The starting design was a 74-residue minibinder directed at a Gfo/Idh/MocA family protein from Brevibacillus. All structures and effects on binding described here came from a structure prediction model and are best read as plausible estimates, since none was measured.

Target sequence, possibly one domain of the protein: MEFANAPRFAPEYEQAHEQIKKGAIGKAGVIRLRRGAPASSRNGEKCIFQALGMREFDWLRWTFGEVERVMAREVKYTNESGQIVHYALVMLRMAGGAIAHVELSWAEGTEHASFELTGDQGMITHDSRESTPIRWSRGEQFLSPTFPEMDQMQRQREHFVRCVQKQEVPCLPSRDLLAALDIASAARESVRTGQPVTLMQGGDEG

Starting binder sequence: MKILYESIEKDEELLEAIFEKLKEADFSKDYIEIEFKGVEGTFEIFDVDEEDGKKIVSGFYEEEDKIYTDTVEL

Co-folded model of the target and the binder:
């Protein structure tokens, strides 16, 4: 797996993480993540939770804390047009009380990712298919854009320069990779049994 | 009714039926039974939380080859 493509290193996801840690949305309530790709990018030999989901699961852990419980469902069939429809829905209870909904799809025309991060003090959204990379709203007012915007090419260039200067490779630590794999395995188990899977007992007391 | 998440396939009438049943629920079970347009189904409850005196319920309703997920505020 390429660690450099993890969302925690993508500008929009990193920016949202920083703002949430600063309290931009207040107490997190409902977290919505979506990742889609064409069926041609993966076939049925790969687990959708590993292939698409691990990226979202890692970012969730980094931003909202550990995952306590996972429940998932998966749909796979060929529609009347002969197209393979393959998608999965994952619900996660975060240790802090937030509920995350992760939608994973191999029924898309192009790769895309989006999020809606909702708390009691505001909402942060992103959709890779739109020209505005990230939005922040507060109450009934939309403050778009409210974050310092940098050209995406400039951010990539600056990241590259930092890596060369510091000899840094943007890597997901092994512990975080294994934790994301554990969540993907729990989601697969939940599909198999129809039941939620508890991942952690004795985590944060809340 | 306040819908905090919409599933991939929207069915607003089903969501309303689930919401009405959730208002009656005592949450002693991890599921509720739903009759919708003559079909009996089950909404399996994933999580029930309380915020500012309101219940927030998340779960899955499943029939044949379709799934619905909701998080609603009662």
């Amino acid at each position: 797996m390429e660690f450099a493509n993890a969302p925690r290193f993508a500008p929009e996801y990193e920016q949202a993480h920083e703002q949430i840690k600063k309290g931009a949305i207040g107490k997190a309530g409902v977290i919505r993540l979506r990742r889609g790709a064409p069926a041609s990018s993966r076939n049925g030999e790969k687990c959708i939770f590993q292939a698409l989901g691990m990226r979202e699961f890692d970012w969730l852990r980094w931003t909202f804390g550990e995952v306590e419980r996972v429940m998932a469902r998966e749909v796979k069939y060929t529609n009347e047009s002969g197209q393979i429809v393959h998608y999965a829905l994952v619900m996660l209870r975060m240790a802090g009380g937030a509920i995350a909904h992760v939608e994973l799809s191999w029924a898309e025309g192009t790769e895309h990712a989006s999020f809606e991060l909702t708390g009691d003090q505001g909402m942060i959204t992103h959709d890779s298919r739109e020209s505005t990379p990230i939005r922040w709203s507060r109450g009934e007012q939309f403050l778009s854009p409210t974050f310092p915007e940098m050209d995406q090419m400039q951010r990539q260039r600056e990241h590259f320069v930092r890596c060369v200067q510091k000899q840094e490779v943007p890597c997901l630590p092994s512990r975080d990779l294994l934790a994301a794999l554990d969540i993907a395995s729990a989601a697969r188990e939940s599909v198999r049994t129809g039941q939620p899977v508890t991942l952690m007992q004795g985590g944060d007391e809340g | 009714m306040k819908i905090l998440y919409e599933s991939i396939e929207k069915d607003e009438e089903l969501l309303e039926a689930i919401f009405e049943k959730l208002k009656e629920a005592d949450f002693s079970k991890d599921y509720i039974e739903i009759e919708f347009k003559g079909v009996e189904g089950t909404f399996e409850i994933f999580d029930v939380d309380e915020e500012d005196g309101k219940k927030i319920v998340s779960g899955f309703y499943e029939e044949e080859d379709k799934i619905y997920t909701d998080t609603v505020e009662l």

The binder laid its second, third and fourth strands against the target's strands, where hydrophobic side chains (target M71, L89, M91 and I99) lay among arginines (target R69, R73 and R93). A loop near the binder's N terminus also touched the target. Each trial applied its swaps to the best design so far, called the reference.

## Trial 1: F46->S

Binder F46, on strand 2, made a backbone hydrogen bond to target R69 and rested against target R69, V70, M71, M91, L92, R93 and P196. Under F46->S, binding was predicted to be impaired. The variant could not be placed reliably, probably because a small polar serine could not cover this largely hydrophobic patch.

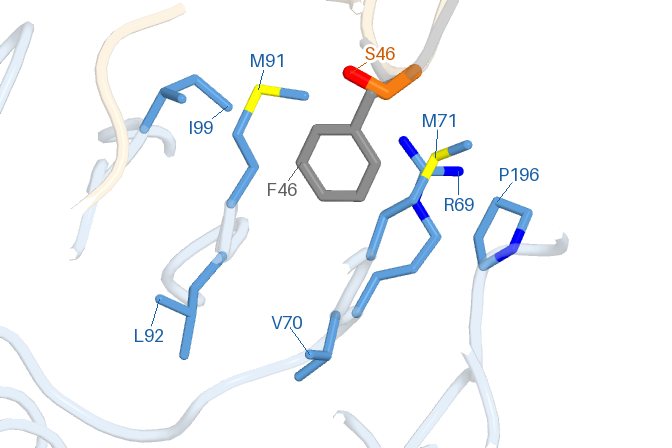
F46->S overlaid on the earlier pose near target M71, M91 and L92, with the old side chain gray, the new one orange and target residues blue. The close-ups each come from a single predicted structure, whose polar contacts are dashed; some don't hold up in repeat predictions, and the text doesn't count them.

## Trial 2: S58->I

Binder S58, on strand 3, only grazed target M91 and I99. Once S58->I was introduced, the design became a weaker binder in the model. No dependable pose emerged. Although its neighbours were hydrophobic, the branched isoleucine may have lacked room.

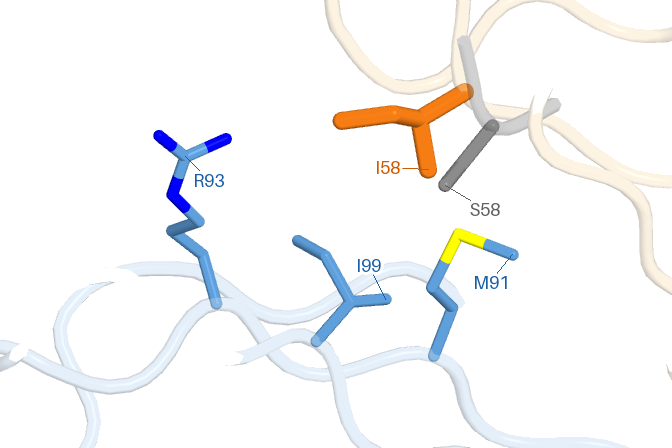
S58->I beside target M91, R93 and I99.

## Trial 3: Y5->E and I67->D

Binder Y5, in the N-terminal loop, touched target R32 and H101, while binder I67, on strand 4, lay against target R73, V75, Y87 and L89. Given both swaps, the model expected diminished binding. The binder's placement became uncertain. A carboxylate at position 67 would plausibly suit that mostly hydrophobic surface poorly, but neither swap was tested alone.

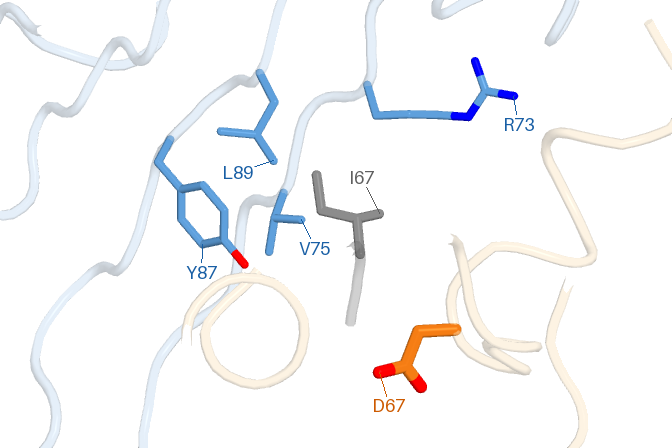
I67->D overlaid on the earlier pose near target R73, V75, Y87 and L89.

## Trial 4: F60->Y

Binder F60, on strand 3, contacted target M71, A72, R73 and M91. Predicted binding was impaired under F60->Y, and no convincing arrangement was found. Tyrosine adds only a hydroxyl, which may have been crowded or buried without a hydrogen-bond partner.

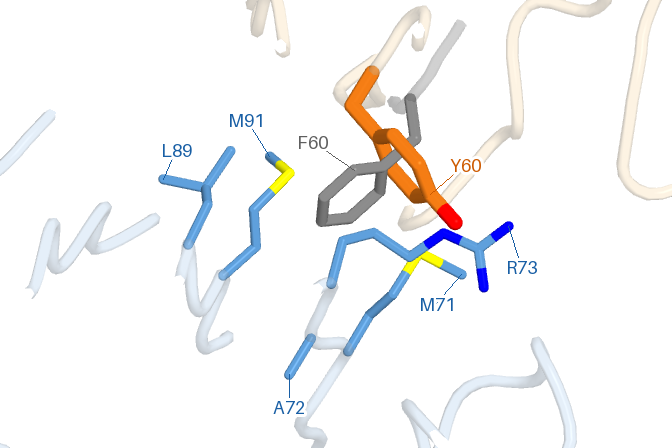
F60->Y among target M71, A72, R73, L89 and M91.

## Trial 5: F46->D

Aspartate replaced the binder ring that covered target M71, M91 and their neighbours. With this swap, the design was predicted to become a weaker binder. Its orientation was unresolved. The nearby target R69 and R93 apparently could not compensate for putting a charge on a nonpolar surface.

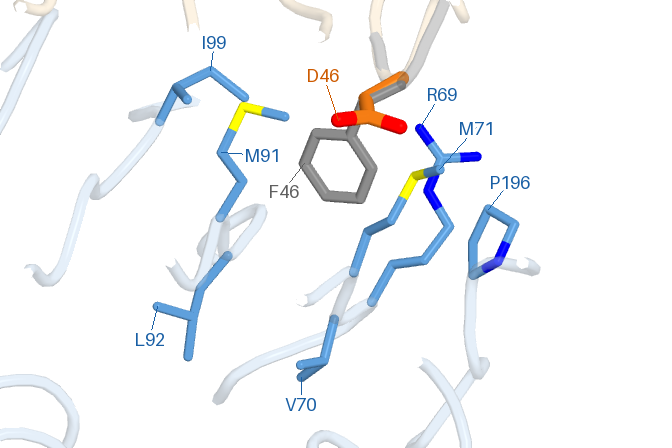
F46->D overlaid on the earlier pose near target R69, M71 and M91.

## Trial 6: F46->V and E62->L

These swaps shortened binder F46 over the methionine patch and removed the strand 3 carboxylate that formed a salt bridge with target R73. Given the pair, binding was expected to diminish. The model gave no trustworthy placement. Reduced hydrophobic coverage, the missing salt bridge or both could have been responsible.

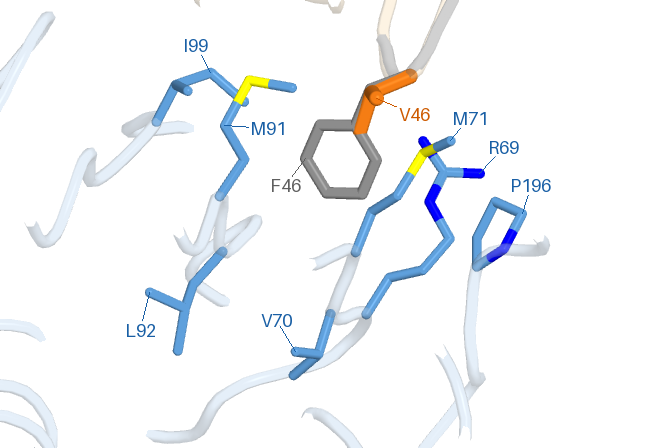
F46->V overlaid on the earlier pose near target V70, M71 and M91.

## Trial 7: E24->K

Binder E24, on helix 1, had no persistent contact with the target. Under E24->K, predicted binding was essentially preserved, and the starting design remained the reference. Lysine made no lasting contact either, so the charge reversal was probably too remote to matter.

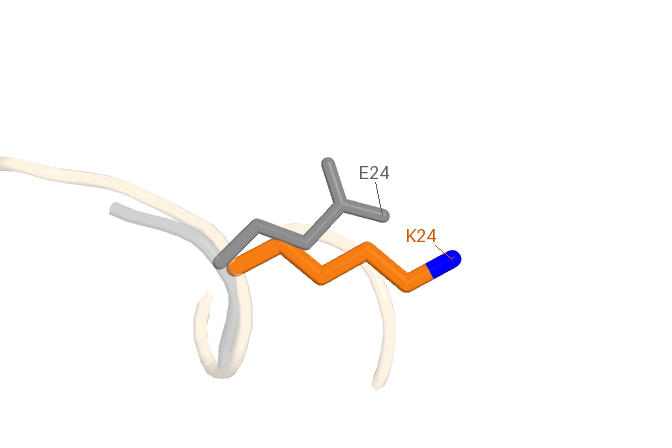
E24->K, with no target residue near enough to be drawn.

## Trial 8: F46->E

Glutamate, which reaches farther than aspartate, replaced binder F46 beside target R69, M71, M91 and R93. Once it was introduced, the design became a weaker binder by prediction. No reliable pose resulted, suggesting that a longer acidic side chain was still no substitute for the ring.

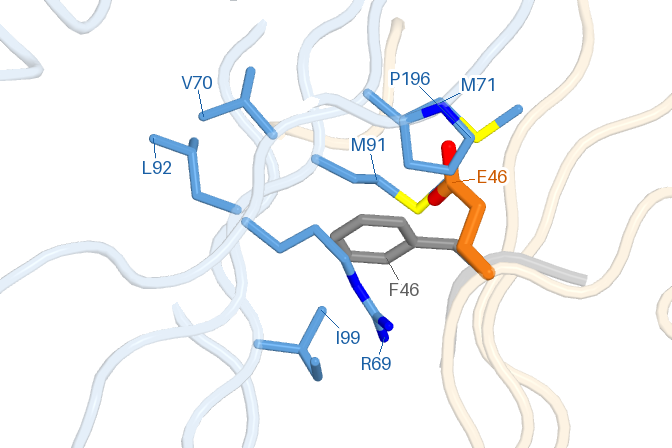
F46->E overlaid on the earlier pose near target R69, M71 and M91.

## Trial 9: Y5->L

Leucine replaced the binder loop tyrosine that leaned on target R32 and H101. Given Y5->L, the model expected improved binding, and the variant became the reference. L5 itself had no steady contact, while binder I3 now touched target Y87 and binder I8 parted from target E103. The loop may have settled differently, though these contacts did not clearly explain the gain.

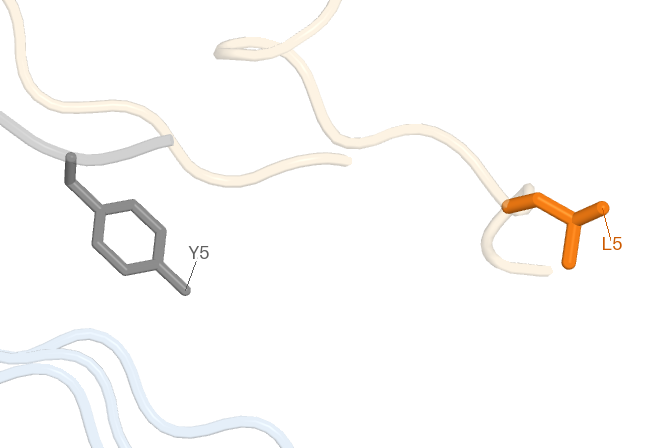
Y5->L, with the old binder overlaid on the new pose and no target residue near enough to be drawn.

## Trial 10: F46->L

Binder F46 still covered the patch around target M71 and M91, and leucine kept the position hydrophobic. Under this swap, predicted binding was severely impaired. The binder could not be positioned with confidence. Hydrophobicity alone therefore seemed insufficient, and the ring's size and flat shape probably mattered.

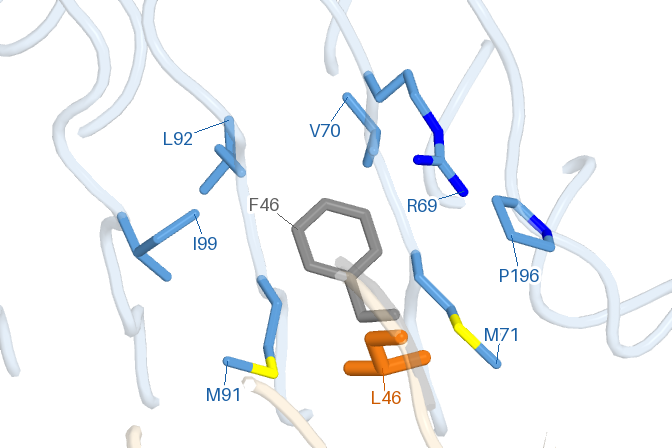
F46->L overlaid on the earlier pose near target M71, M91 and L92.

## Trial 11: I8->E

In the current reference, binder loop residue I8 no longer held any steady target contact. Once I8->E was introduced, the design became a tighter binder in the model and was carried forward. E8 brushed target R34, and binder I3 lost its contact with target Y87. Exchanging an unengaged hydrophobic group for an acid near an arginine may have helped, although direct contact was marginal.

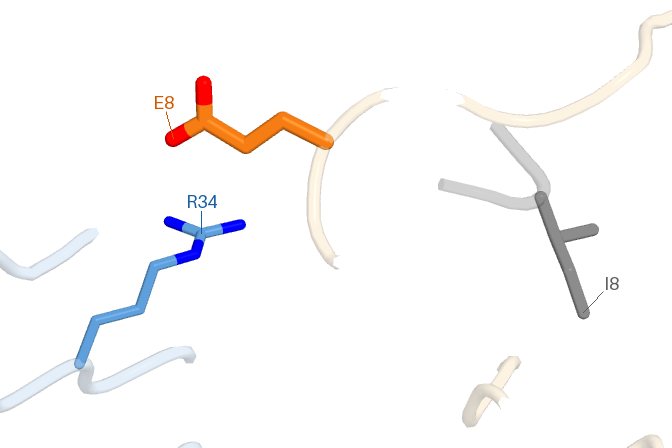
I8->E near target R34, with the old binder overlaid on the new pose.

## Trial 12: L5->Y and T69->S

Binder L5 by now touched target Y87. Binder T69, on strand 4, lay against target L89, M91 and H101 and hydrogen-bonded to that histidine. Given both swaps, binding was expected to improve, and both entered the reference.

The restored Y5 had different partners than at the start, resting on target R34 and Y87 and hydrogen-bonding to target S105. S69 kept the contact with target M91 and the bond to target H101. Binder E62 gained packing against target R73, whereas binder S7 lost a hydrogen bond to target E103 and binder I67 left target L89. Tyrosine may have suited the loop better with E8 present, but its contribution could not be separated from the serine's.

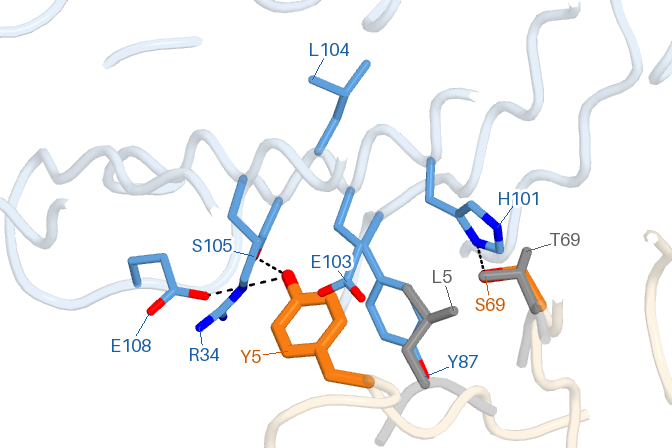
T69->S and L5->Y with target R34, Y87, H101 and S105.

## Trial 13: D47->N

Binder D47, on strand 2, formed a salt bridge with target R93 and touched target I99. Under D47->N, modelled binding was greatly impaired, with no dependable pose. Asparagine is similar in size but neutral, which pointed to the negative charge as the important feature.

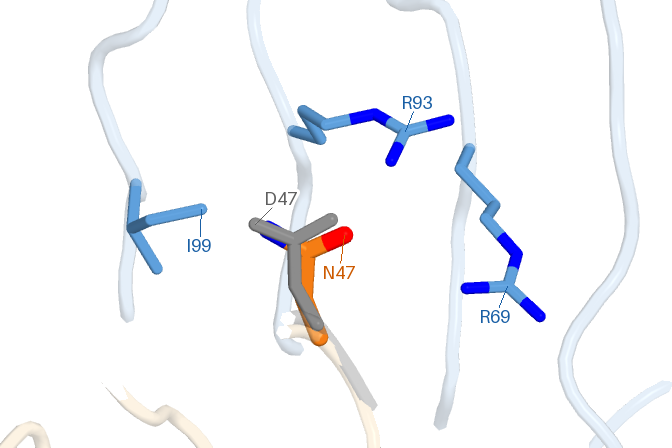
D47->N overlaid on the earlier pose near target R69, R93 and I99.

## Trial 14: F46->D

This swap was repeated in the updated reference, where binder F46 retained its original contacts, including target M71 and M91. With aspartate there, the design became a far weaker binder by prediction. Its placement was again uncertain, so the changes elsewhere had apparently not relieved the dependence on the ring.

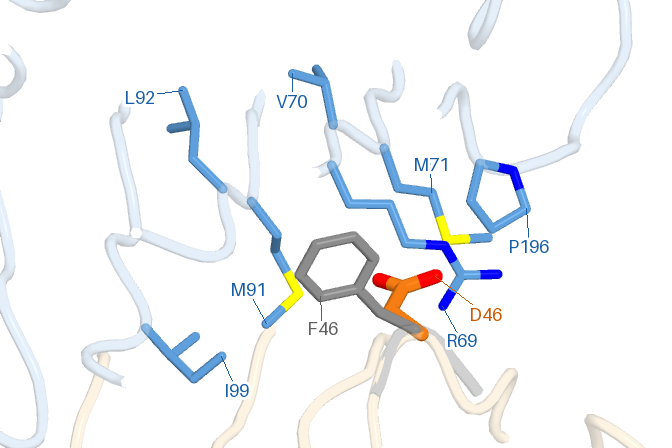
F46->D overlaid on the earlier pose near target M71, M91 and P196.

## Trial 15: D47->Q and I67->D

Binder D47 paired with target R93 and touched target I99, while binder I67 rested on target R73. Given these swaps, the model expected sharply diminished binding and found no credible arrangement. Losing the charge at position 47 could have sufficed, as trial 13 suggested, so the cost of D67 remained unknown.

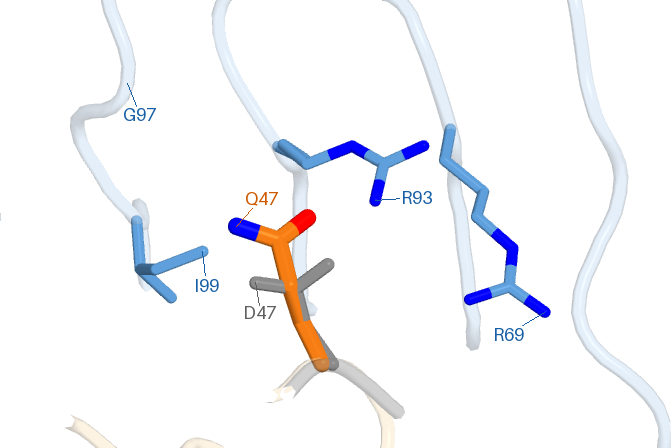
D47->Q overlaid on the earlier pose near target R69, R93, G97 and I99.

## Trial 16: F60->I and D65->N

Binder F60 contacted target M71, A72, R73, L89 and M91, whereas binder loop residue D65 had no regular partner. Under the two swaps, predicted binding was improved, and both were kept.

I60 touched the same residues as the ring had, and N65 reached target Y77. The pose shifted, giving binder E44 a contact with target M71 and a salt bridge with target R73. Binder I67 gained target E74, and binder F46 lost target P196. The smaller isoleucine may have let the strands seat better, but neither swap could be credited alone.

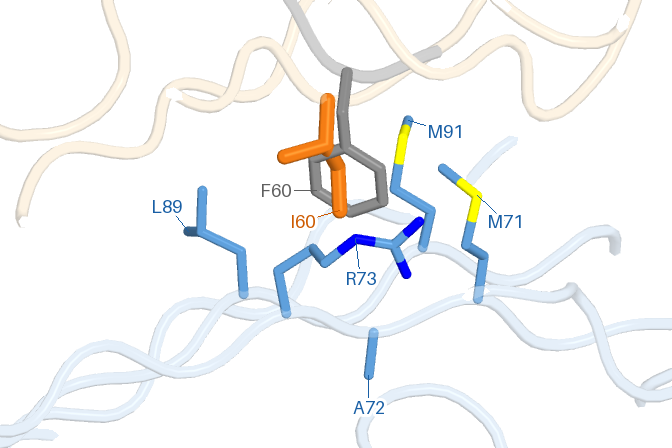
F60->I among target M71, A72, R73, L89 and M91.

## The resulting design and the target's preferences

The trial 16 variant was the best overall, with predicted binding far better than the starting design's and a confidently modelled interface. It carried I8->E, F60->I, D65->N and T69->S, with position 5 back at tyrosine.

Final binder sequence: MKILYESEEKDEELLEAIFEKLKEADFSKDYIEIEFKGVEGTFEIFDVDEEDGKKIVSGIYEEENKIYSDTVEL

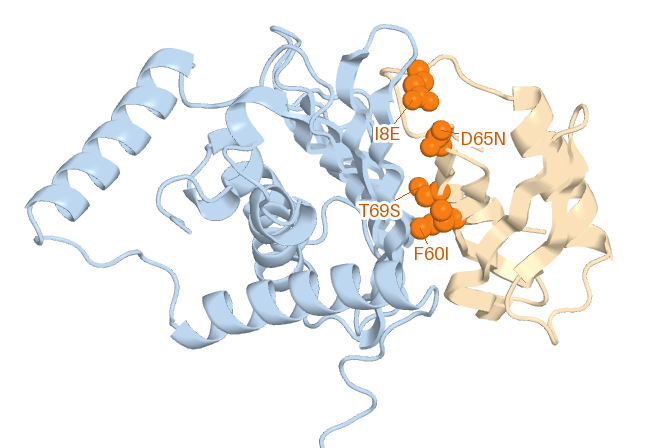
The whole final complex, with the target pale blue, the binder pale orange and side chains that differ from the start as orange spheres.

The predictions favored a hydrophobic centre bordered by acids facing the target's basic residues. Their clearest preferences were phenylalanine at binder position 46, over target M71 and M91, and aspartate at 47, paired with target R93. Binder I60 and I67 extended the nonpolar surface, and the small hydroxyl side chains of binder S69 and T71 hydrogen-bonded to target H101.

Around this centre, the final model paired binder E44 and E62 with target R73, binder E6 with target R34 and R129, and binder E51 with target K27, although none of these bridges was tested alone. The loops were more adaptable: glutamate was favored over isoleucine at binder position 8, and both leucine and tyrosine at 5 appeared in improved designs.

The predictions disfavored small, aliphatic or acidic replacements at binder position 46, a neutral amide at 47, isoleucine at 58 and tyrosine at 60. Aspartate at 67 also appeared only in poorer variants, though always alongside another swap.